Student: Which surface does this minibinder cover? The target is a nuclear transport factor 2 family protein from Aureivirga.

Target: MKEMNKAEEEVWKLEEKYWEVLTNLDLDSYLKLWDEELVAWPSWSENIRTKNEIGGSINFVKQGEFLEFSYTLKPYSVKQYDCVVISIYVVKYIFKNTVTNQIESSKSTRILHTWKKDNGAWKIIGGMNTDPV

Starting binder: SDAEELKRELIRRFRRIVDRWIEEIGPDEAFERTLEDLLERFIAAFDDMDDDADDDDIREVHRTFMRRLNAKALESAF

This is the structural model for those sequences.
Amino acid sequence: MKEMNKAEEEVWKLEEKYWEVLTNLDLDSYLKLWDEELVAWPSWSENIRTKNEIGGSINFVKQGEFLEFSYTLKPYSVKQYDCVVISIYVVKYIFKNTVTNQIESSKSTRILHTWKKDNGAWKIIGGMNTDPV
Amino acid sequence: SDAEELKRELIRRFRRIVDRWIEEIGPDEAFERTLEDLLERFIAAFDDMDDDADDDDIREVHRTFMRRLNAKALESAF
């Protein structure tokens, strides 16, 4: 792994926090990492999405039952450009059946996040993911 | 039969969730196709069951597809 500067390390720790808060279903903390005026294009949508639209889809996680979410992260690039950091990595979603204690399914996606530091806090201002071929 | 009535009720419940989610997201062909495909697979799983399947078997198929729906919700995170 190449050496990261301070900003790059801060952003990578925030990426780790981002996925950890999702495993705890702490949707407020998850959404607070997104800038209010973000633009994003998730792979599940034909359209660019706003923060409220992204949050709406995740709220349906409460409709499920007996499923444990975990993840692994594989970083590919975390690079600073002035007040912006672009992180590029793969997340693997791992879904375990809590009754049988077996992995029921998994899926990987390639993520690009654009982070900007404003008033001492890093926020995601743009994002896009695509599933590997 | 009681089994067929249970299947119909569980399909109705699953469709209501799919319809609410599609309504919340708004027009989006890819998203709608993903959720409609999941519903179609759920219905097909009931069609593939043995004629002597009991209520527990039917409810387990439903739980499996509810878990898949939950996974789709979590996969929306990026």
């Amino acid at each position: 792994m190449k050496e990261m500067n301070k900003a790059e390390e801060e952003v990578w720790k925030l990426e780790e926090k981002y996925w950890e808060v999702l495993t705890n279903l702490d949707l407020d903390s998850y959404l607070k990492l997104w800038d209010e005026e973000l633009v994003a294009w998730p792979s599940w949508s034909e359209n660019i999405r706003t923060k409220n639209e992204i949050g709406g889809s995740i709220n349906f996680v409460k409709q499920g039952e007996f499923l444990e979410f975990s993840y692994t992260l594989k970083p590919y690039s975390v690079k600073q450009y002035d007040c912006v950091v672009i992180s590029i990595y793969v997340v693997k979603y791992i879904f375990k059946n809590t009754v049988t204690n077996q992995i029921e399914s998994s899926k990987s996606t390639r993520i690009l996040h654009t982070w900007k530091k404003d008033n001492g806090a890093w926020k995601i201002i743009g994002g896009m993911n695509t599933d590997p071929v | 039969s009681d089994a067929e009535e249970l299947k119909r009720e569980l399909i109705r419940r699953f469709r209501r969730i799919v319809d609410r989610w599609i309504e919340e997201i708004g027009p989006d062909e890819a998203f709608e196709r993903t959720l409609e495909d999941l519903l179609e697979r759920f219905i097909a799983a009931f069609d593939d069951m043995d004629d002597d399947a009991d209520d527990d078997d039917i409810r387990e198929v439903h739980r499996t597809f509810m878990r898949r729906l939950n996974a789709k919700a979590l996969e929306s995170a990026f």

Tutor: It covers an aromatic-rich patch including the target's Y18, W19, F60, Y93 and F95, plus loops carrying W44 to R49 and G64 to L67. All structures and binding outcomes here are computed, not measured.

Student: The binder's F31 rests against the target's W44, and its A73 against F60 and V61. With F31L and A73D, is binding stronger or weaker?

Tutor: Much weaker, by prediction, with no reliable pose. Aspartate may suit that nonpolar spot poorly, but either mutation could be responsible.

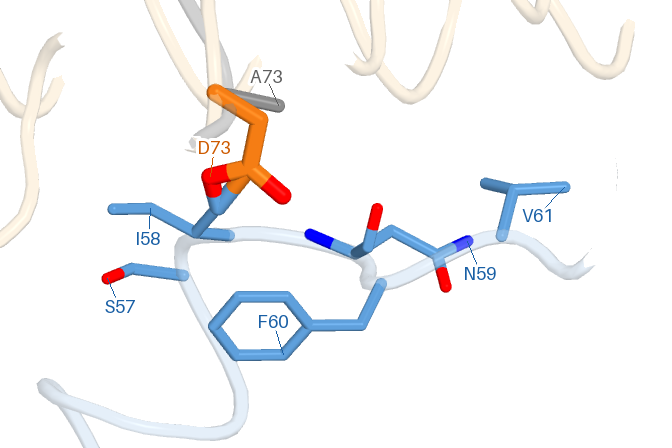
A73D near the target's S57, F60 and V61, with the old side chain gray, the new one orange and target residues blue. These views use one predicted model apiece and draw its polar contacts as dashes; the description keeps to bonds found in a majority of the models.

Student: The binder's R20 touches the target's F60, while D28 hydrogen-bonds to S45, E46 and N47 and forms a salt bridge with R49. Do R20E and D28I raise, lower or preserve binding?

Tutor: They lower predicted binding sharply, and no dependable pose emerges. Isoleucine cannot supply aspartate's polar bonds, though R20E may contribute too.

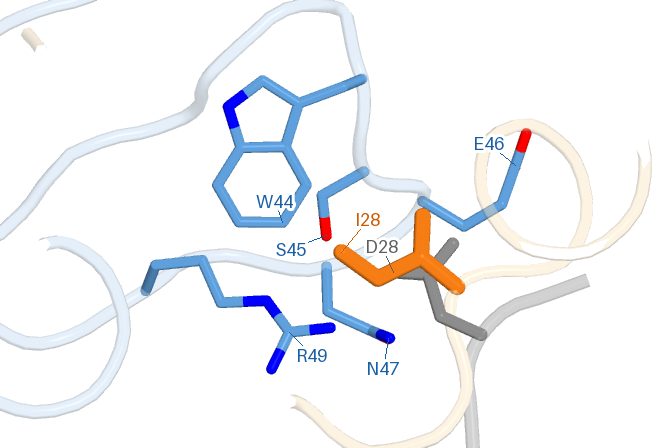
D28I, laid onto the earlier pose, beside the target's W44 to N47 and R49.

Student: In the binder's third helix, R67 touches the target's F66, L67 and N97 and pairs with E104. Would R67K make the binder better?

Tutor: Probably, yes: predicted binding improves, so this becomes the parent, the design that further mutations build on. Lysine lies along the target's E65, F66 and L67. The binder's R68 takes over E104, and its N70 bonds to E65's backbone. The slimmer side chain may help these neighbors settle.

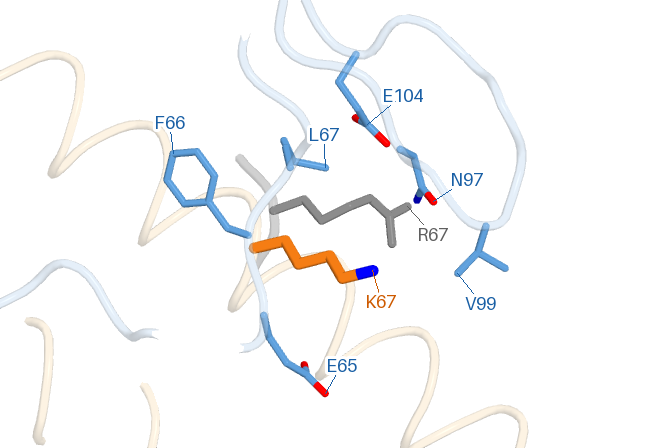
R67K with the target's E65, F66, L67, N97 and E104.

Student: The binder's I25 sits against the target's W44, and its backbone bonds to R49. Does I25E sacrifice binding strength?

Tutor: Yes, heavily, in the prediction, which finds no convincing pose. A carboxylate is probably a poor substitute for hydrocarbon against tryptophan.

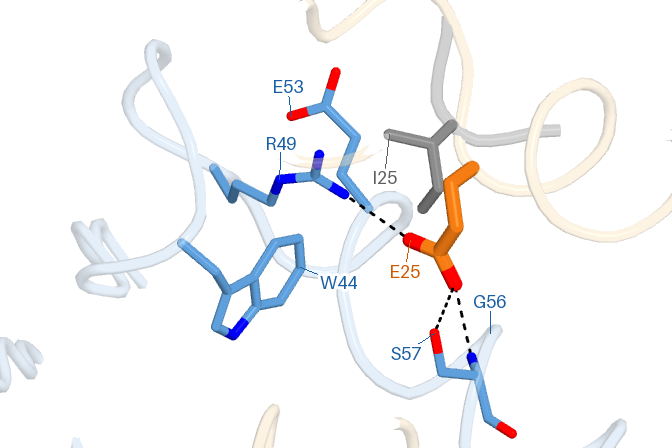
I25E near the target's W44, R49, E53 and S57.

Student: In the first helix, the binder's W21 contacts the target's S57 and F60. Could W21L weaken the interaction?

Tutor: Unlikely; it should strengthen it, and W21L joins R67K in the parent. Leucine keeps F60, while the binder's I25 and A73 now reach S57. Removing the bulky ring perhaps lets the helices seat better.

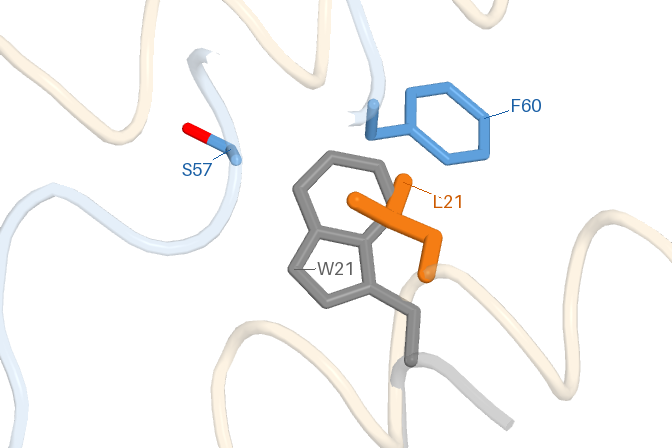
W21L beside the target's S57 and F60.

Student: The binder's I25 now touches both W44 and S57 on the target. Is the I25Q variant stronger or weaker?

Tutor: It is predicted to be far weaker, without a trustworthy pose. Glutamine is neutral, so charge alone cannot explain glutamate's result. The site seems to need nonpolar packing.

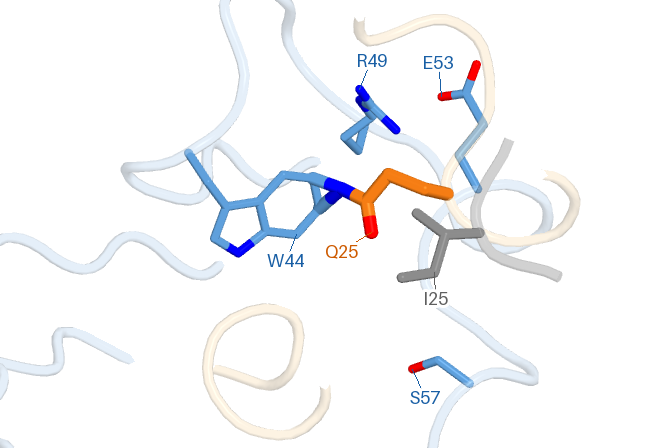
I25Q near the target's W44, R49, E53 and S57.

Student: The binder's E24 grazes the target's G56, and D28 holds the S45 to R49 loop. What do E24Q and D28N do to binding?

Tutor: They lower it greatly in the prediction. Q24 gains contact with the target's G56 and F60, but N28 trades the salt bridge and aspartate's hydrogen bonds for one bond to W44's backbone. That trade may be costly, though the mutations aren't separated here.

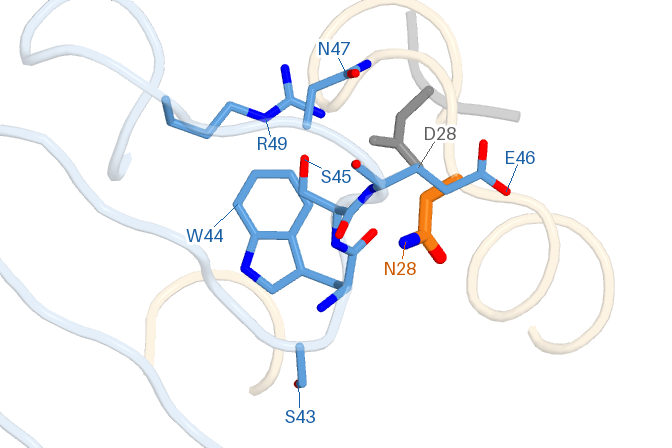
D28N beside the target's S43 to N47 and R49.

Student: The binder's E60 makes no lasting contact with the target. Would E60R improve the design?

Tutor: Probably not; predicted binding looks unchanged, so the parent keeps E60. Arginine finds no steady partner either, which likely explains why reversing the charge matters little.

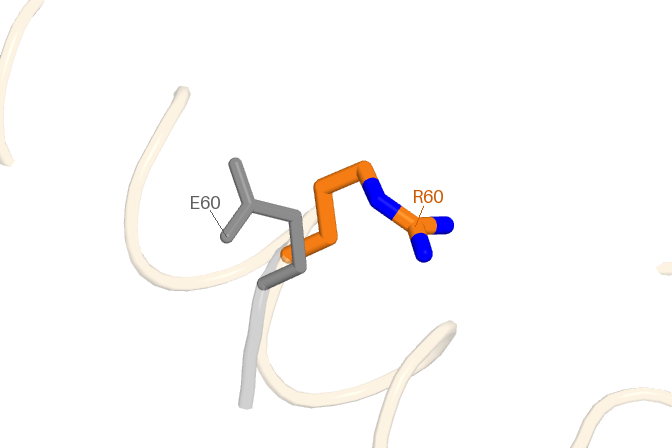
E60R, with no target residue close enough to draw.

Student: The binder's L21 leans on the target's F60. Does L21M give up any strength?

Tutor: Yes, predicted strength falls. Methionine still touches F60, but the binder's I17 and L69 lose it. Compact, branched leucine may organize this cluster better than either flexible methionine or bulky tryptophan.

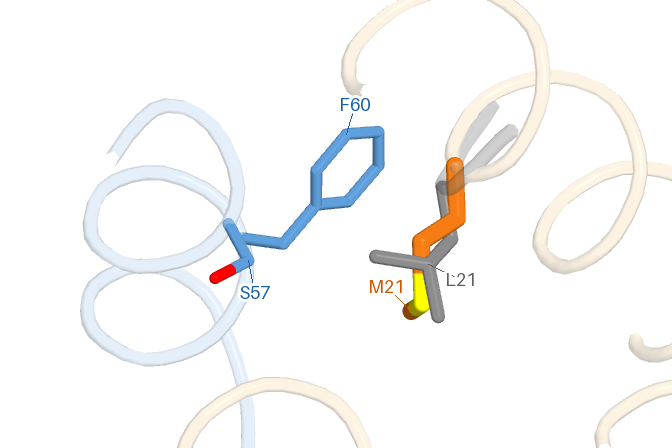
L21M beside the target's S57 and F60.

Student: The binder's D28 grips the target's loop through R49 and its neighbors, while E29 sits near the like-charged E46. Could D28N with E29D weaken the interaction?

Tutor: Yes, it likely weakens it. N28 again loses the salt bridge and bonds only to W44's backbone, while D29 remains near E46. Every variant lacking D28 fares worse, suggesting its carboxylate matters, although each carries a second mutation.

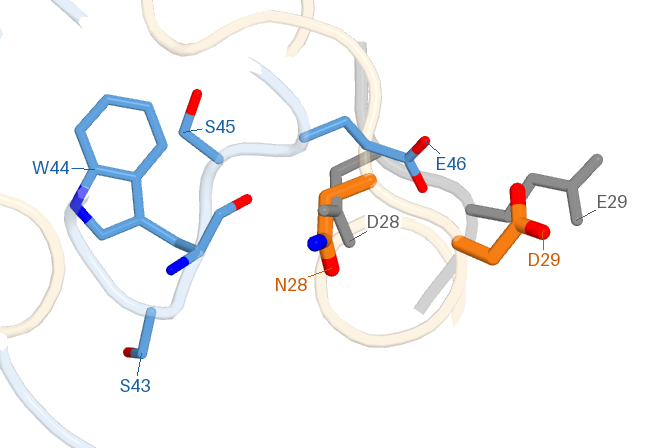
D28N and E29D near the target's S43 to E46, with the old binder laid onto the new pose.

Student: The binder's E24 only brushes the target's G56. With E24N alone, is binding stronger or weaker?

Tutor: Far weaker, according to the prediction. Asparagine sits against G56, and the contacts don't explain the drop. Losing the charge may matter, which would also fit the earlier E24Q variant.

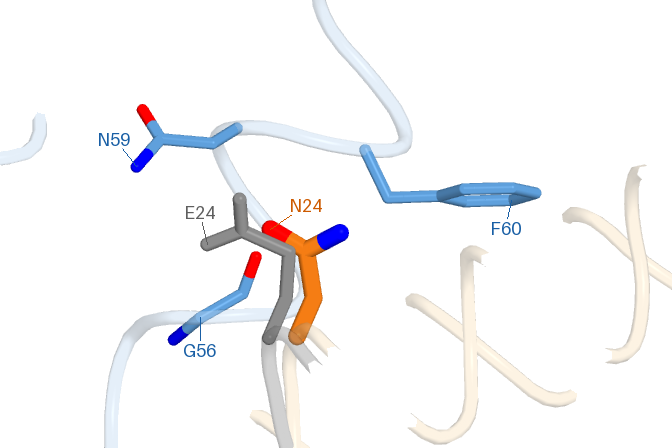
E24N near the target's G56, N59 and F60.

Student: The binder's I25 contacts the target's W44 and S57, while E75 bonds to Y93, touches F95 and pairs with K107. Do I25L and E75M raise, lower or preserve binding?

Tutor: They lower predicted binding steeply, and the pose changes. L25 now meets the target's Y30 and G55, while M75 lies among I58, F60, Y93 and F95. Altered shape at 25 or lost polar bonds at 75 could each unseat the binder.

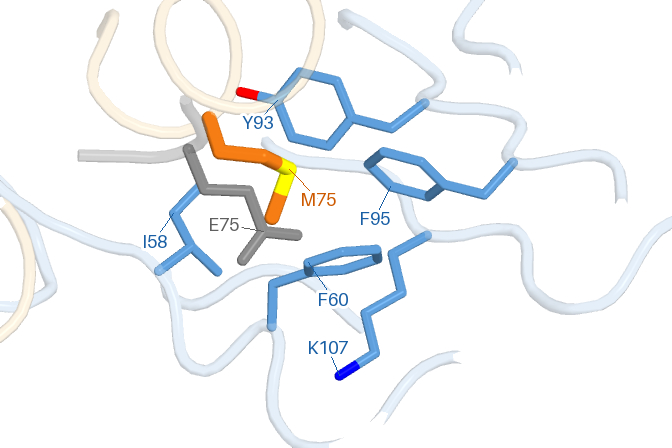
E75M with the target's I58, F60, Y93, F95 and K107.

Student: In the parent, the binder's terminal F78 nestles among the target's W19, L22, F69 and Y93, its backbone bonding to Y18. Would F78L be better?

Tutor: Probably not; it looks much worse in the prediction. Leucine keeps Y18, W19 and Y93 but loses L22 and F69. It seems too small to fill this aromatic pocket.

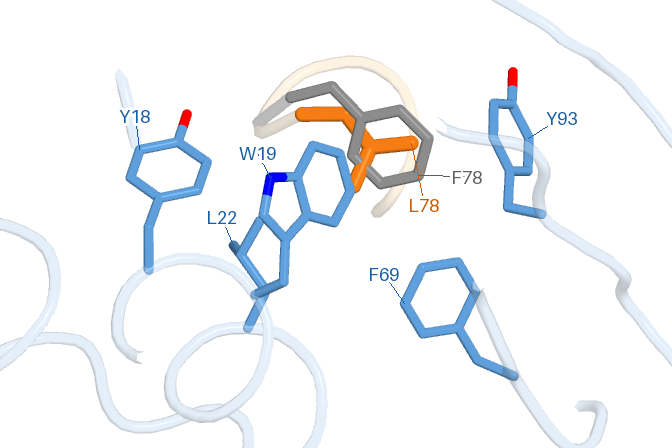
F78L among the target's Y18, W19, L22, F69 and Y93.

Student: The binder's I17 rests on the target's F60, and R63 just skims E65. Do I17R and R63K sacrifice strength?

Tutor: No, predicted strength improves, and both enter the parent. R17 keeps the F60 contact and adds a hydrogen bond to its backbone, while K63 still only skims E65. The new bond is a plausible cause, but neither mutation is tested alone.

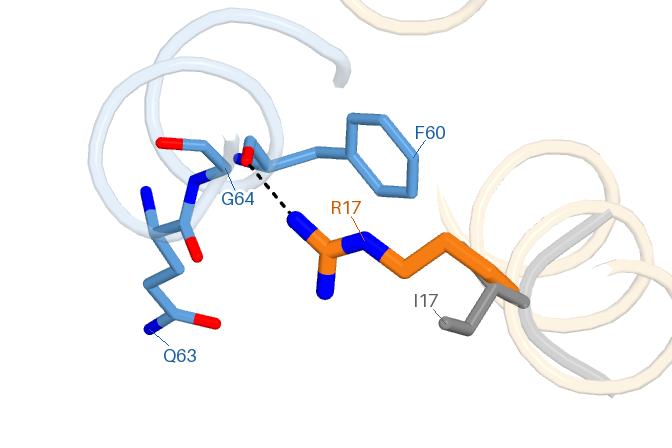
I17R beside the target's F60, Q63 and G64.

Student: The binder's M66 touches the target's E65, and F78 sits against W19, F69 and Y93. Could M66I with F78E weaken the interaction?

Tutor: Yes, it is expected to weaken it greatly. I66 loses steady contact. E78 gains bonds to the target's Y93, N129 and K107 but loses F69. Polar bonds may not repay burying a charge in place of a ring, though M66I could share the blame.

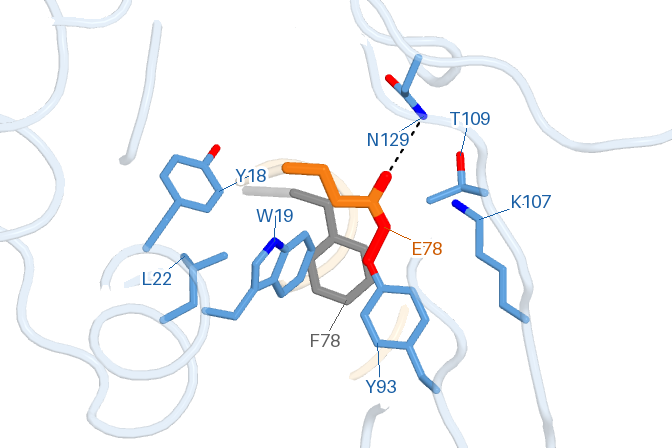
F78E with the target's Y18, W19, Y93, K107 and N129.

Student: The binder's L74 lies against the target's F69 and F95. Its A77 touches I58, with backbone bonds to Y18 and Y30. Are L74I and A77S together stronger or weaker?

Tutor: Much weaker, as modelled. I74 keeps its partners and adds V61, while S77 swaps alanine's contacts for L22 and S57. Serine's hydroxyl may pull the tail out of position, or isoleucine may suit the helix less well.

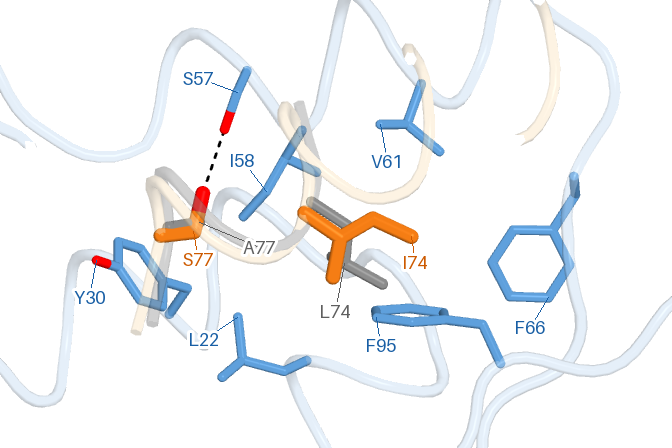
A77S and L74I with the target's L22, Y30, S57, I58, V61 and F95.

Student: The binder's A73 tucks against the target's F60, its backbone bonding to S57. How does A73K affect binding?

Tutor: It lowers predicted binding sharply. Lysine still touches F60, but the S57 bond disappears and the binder's R17 loses F60. This spot probably needs something small and uncharged, consistent with the A73D variant.

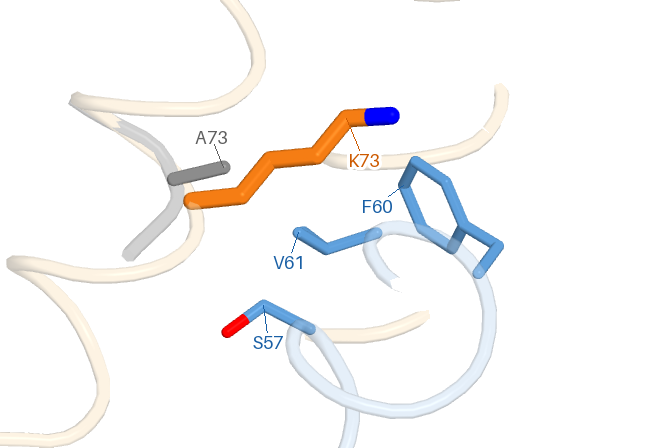
A73K beside the target's S57, F60 and V61.

Student: Which design comes out best overall?

Tutor: The parent carrying R67K, W21L, I17R and R63K. Its predicted binding is far better than the starting design's, and its interface is modelled with confidence.

Final binder: SDAEELKRELIRRFRRRVDRLIEEIGPDEAFERTLEDLLERFIAAFDDMDDDADDDDIREVHKTFMKRLNAKALESAF

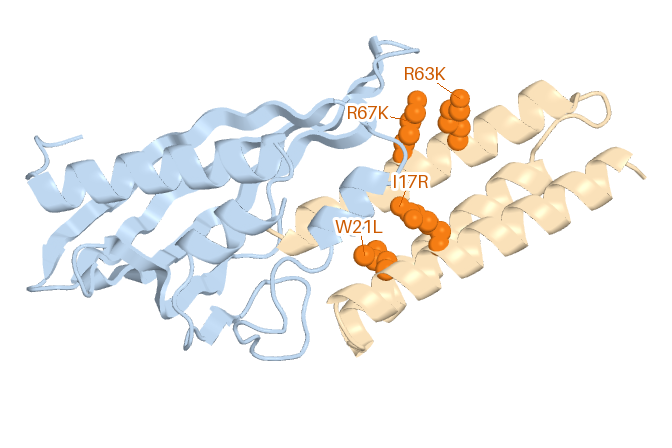
The final complex, with the target pale blue, the binder pale orange and the mutated side chains as orange spheres.

Student: So what does this target want from a binder?

Tutor: The predictions favor an aromatic ring at binder position 78 for the pocket of W19, F69 and Y93, and nonpolar isoleucine at 25 against W44. Around the target's F60 they favor leucine at 21, small alanine at 73 and, less certainly, arginine at 17. Lysine suits 67, along the target's E65 to L67 loop.

On evidence from paired mutations, they also favor keeping the binder's D28 for the target's R49 loop, E75 for Y93 and K107, and L74 and A77 for nonpolar packing. The binder's E24 is worth keeping despite its sparse contacts. Avoid polar side chains at 25, long or charged ones at 73, and anything smaller or charged at 78.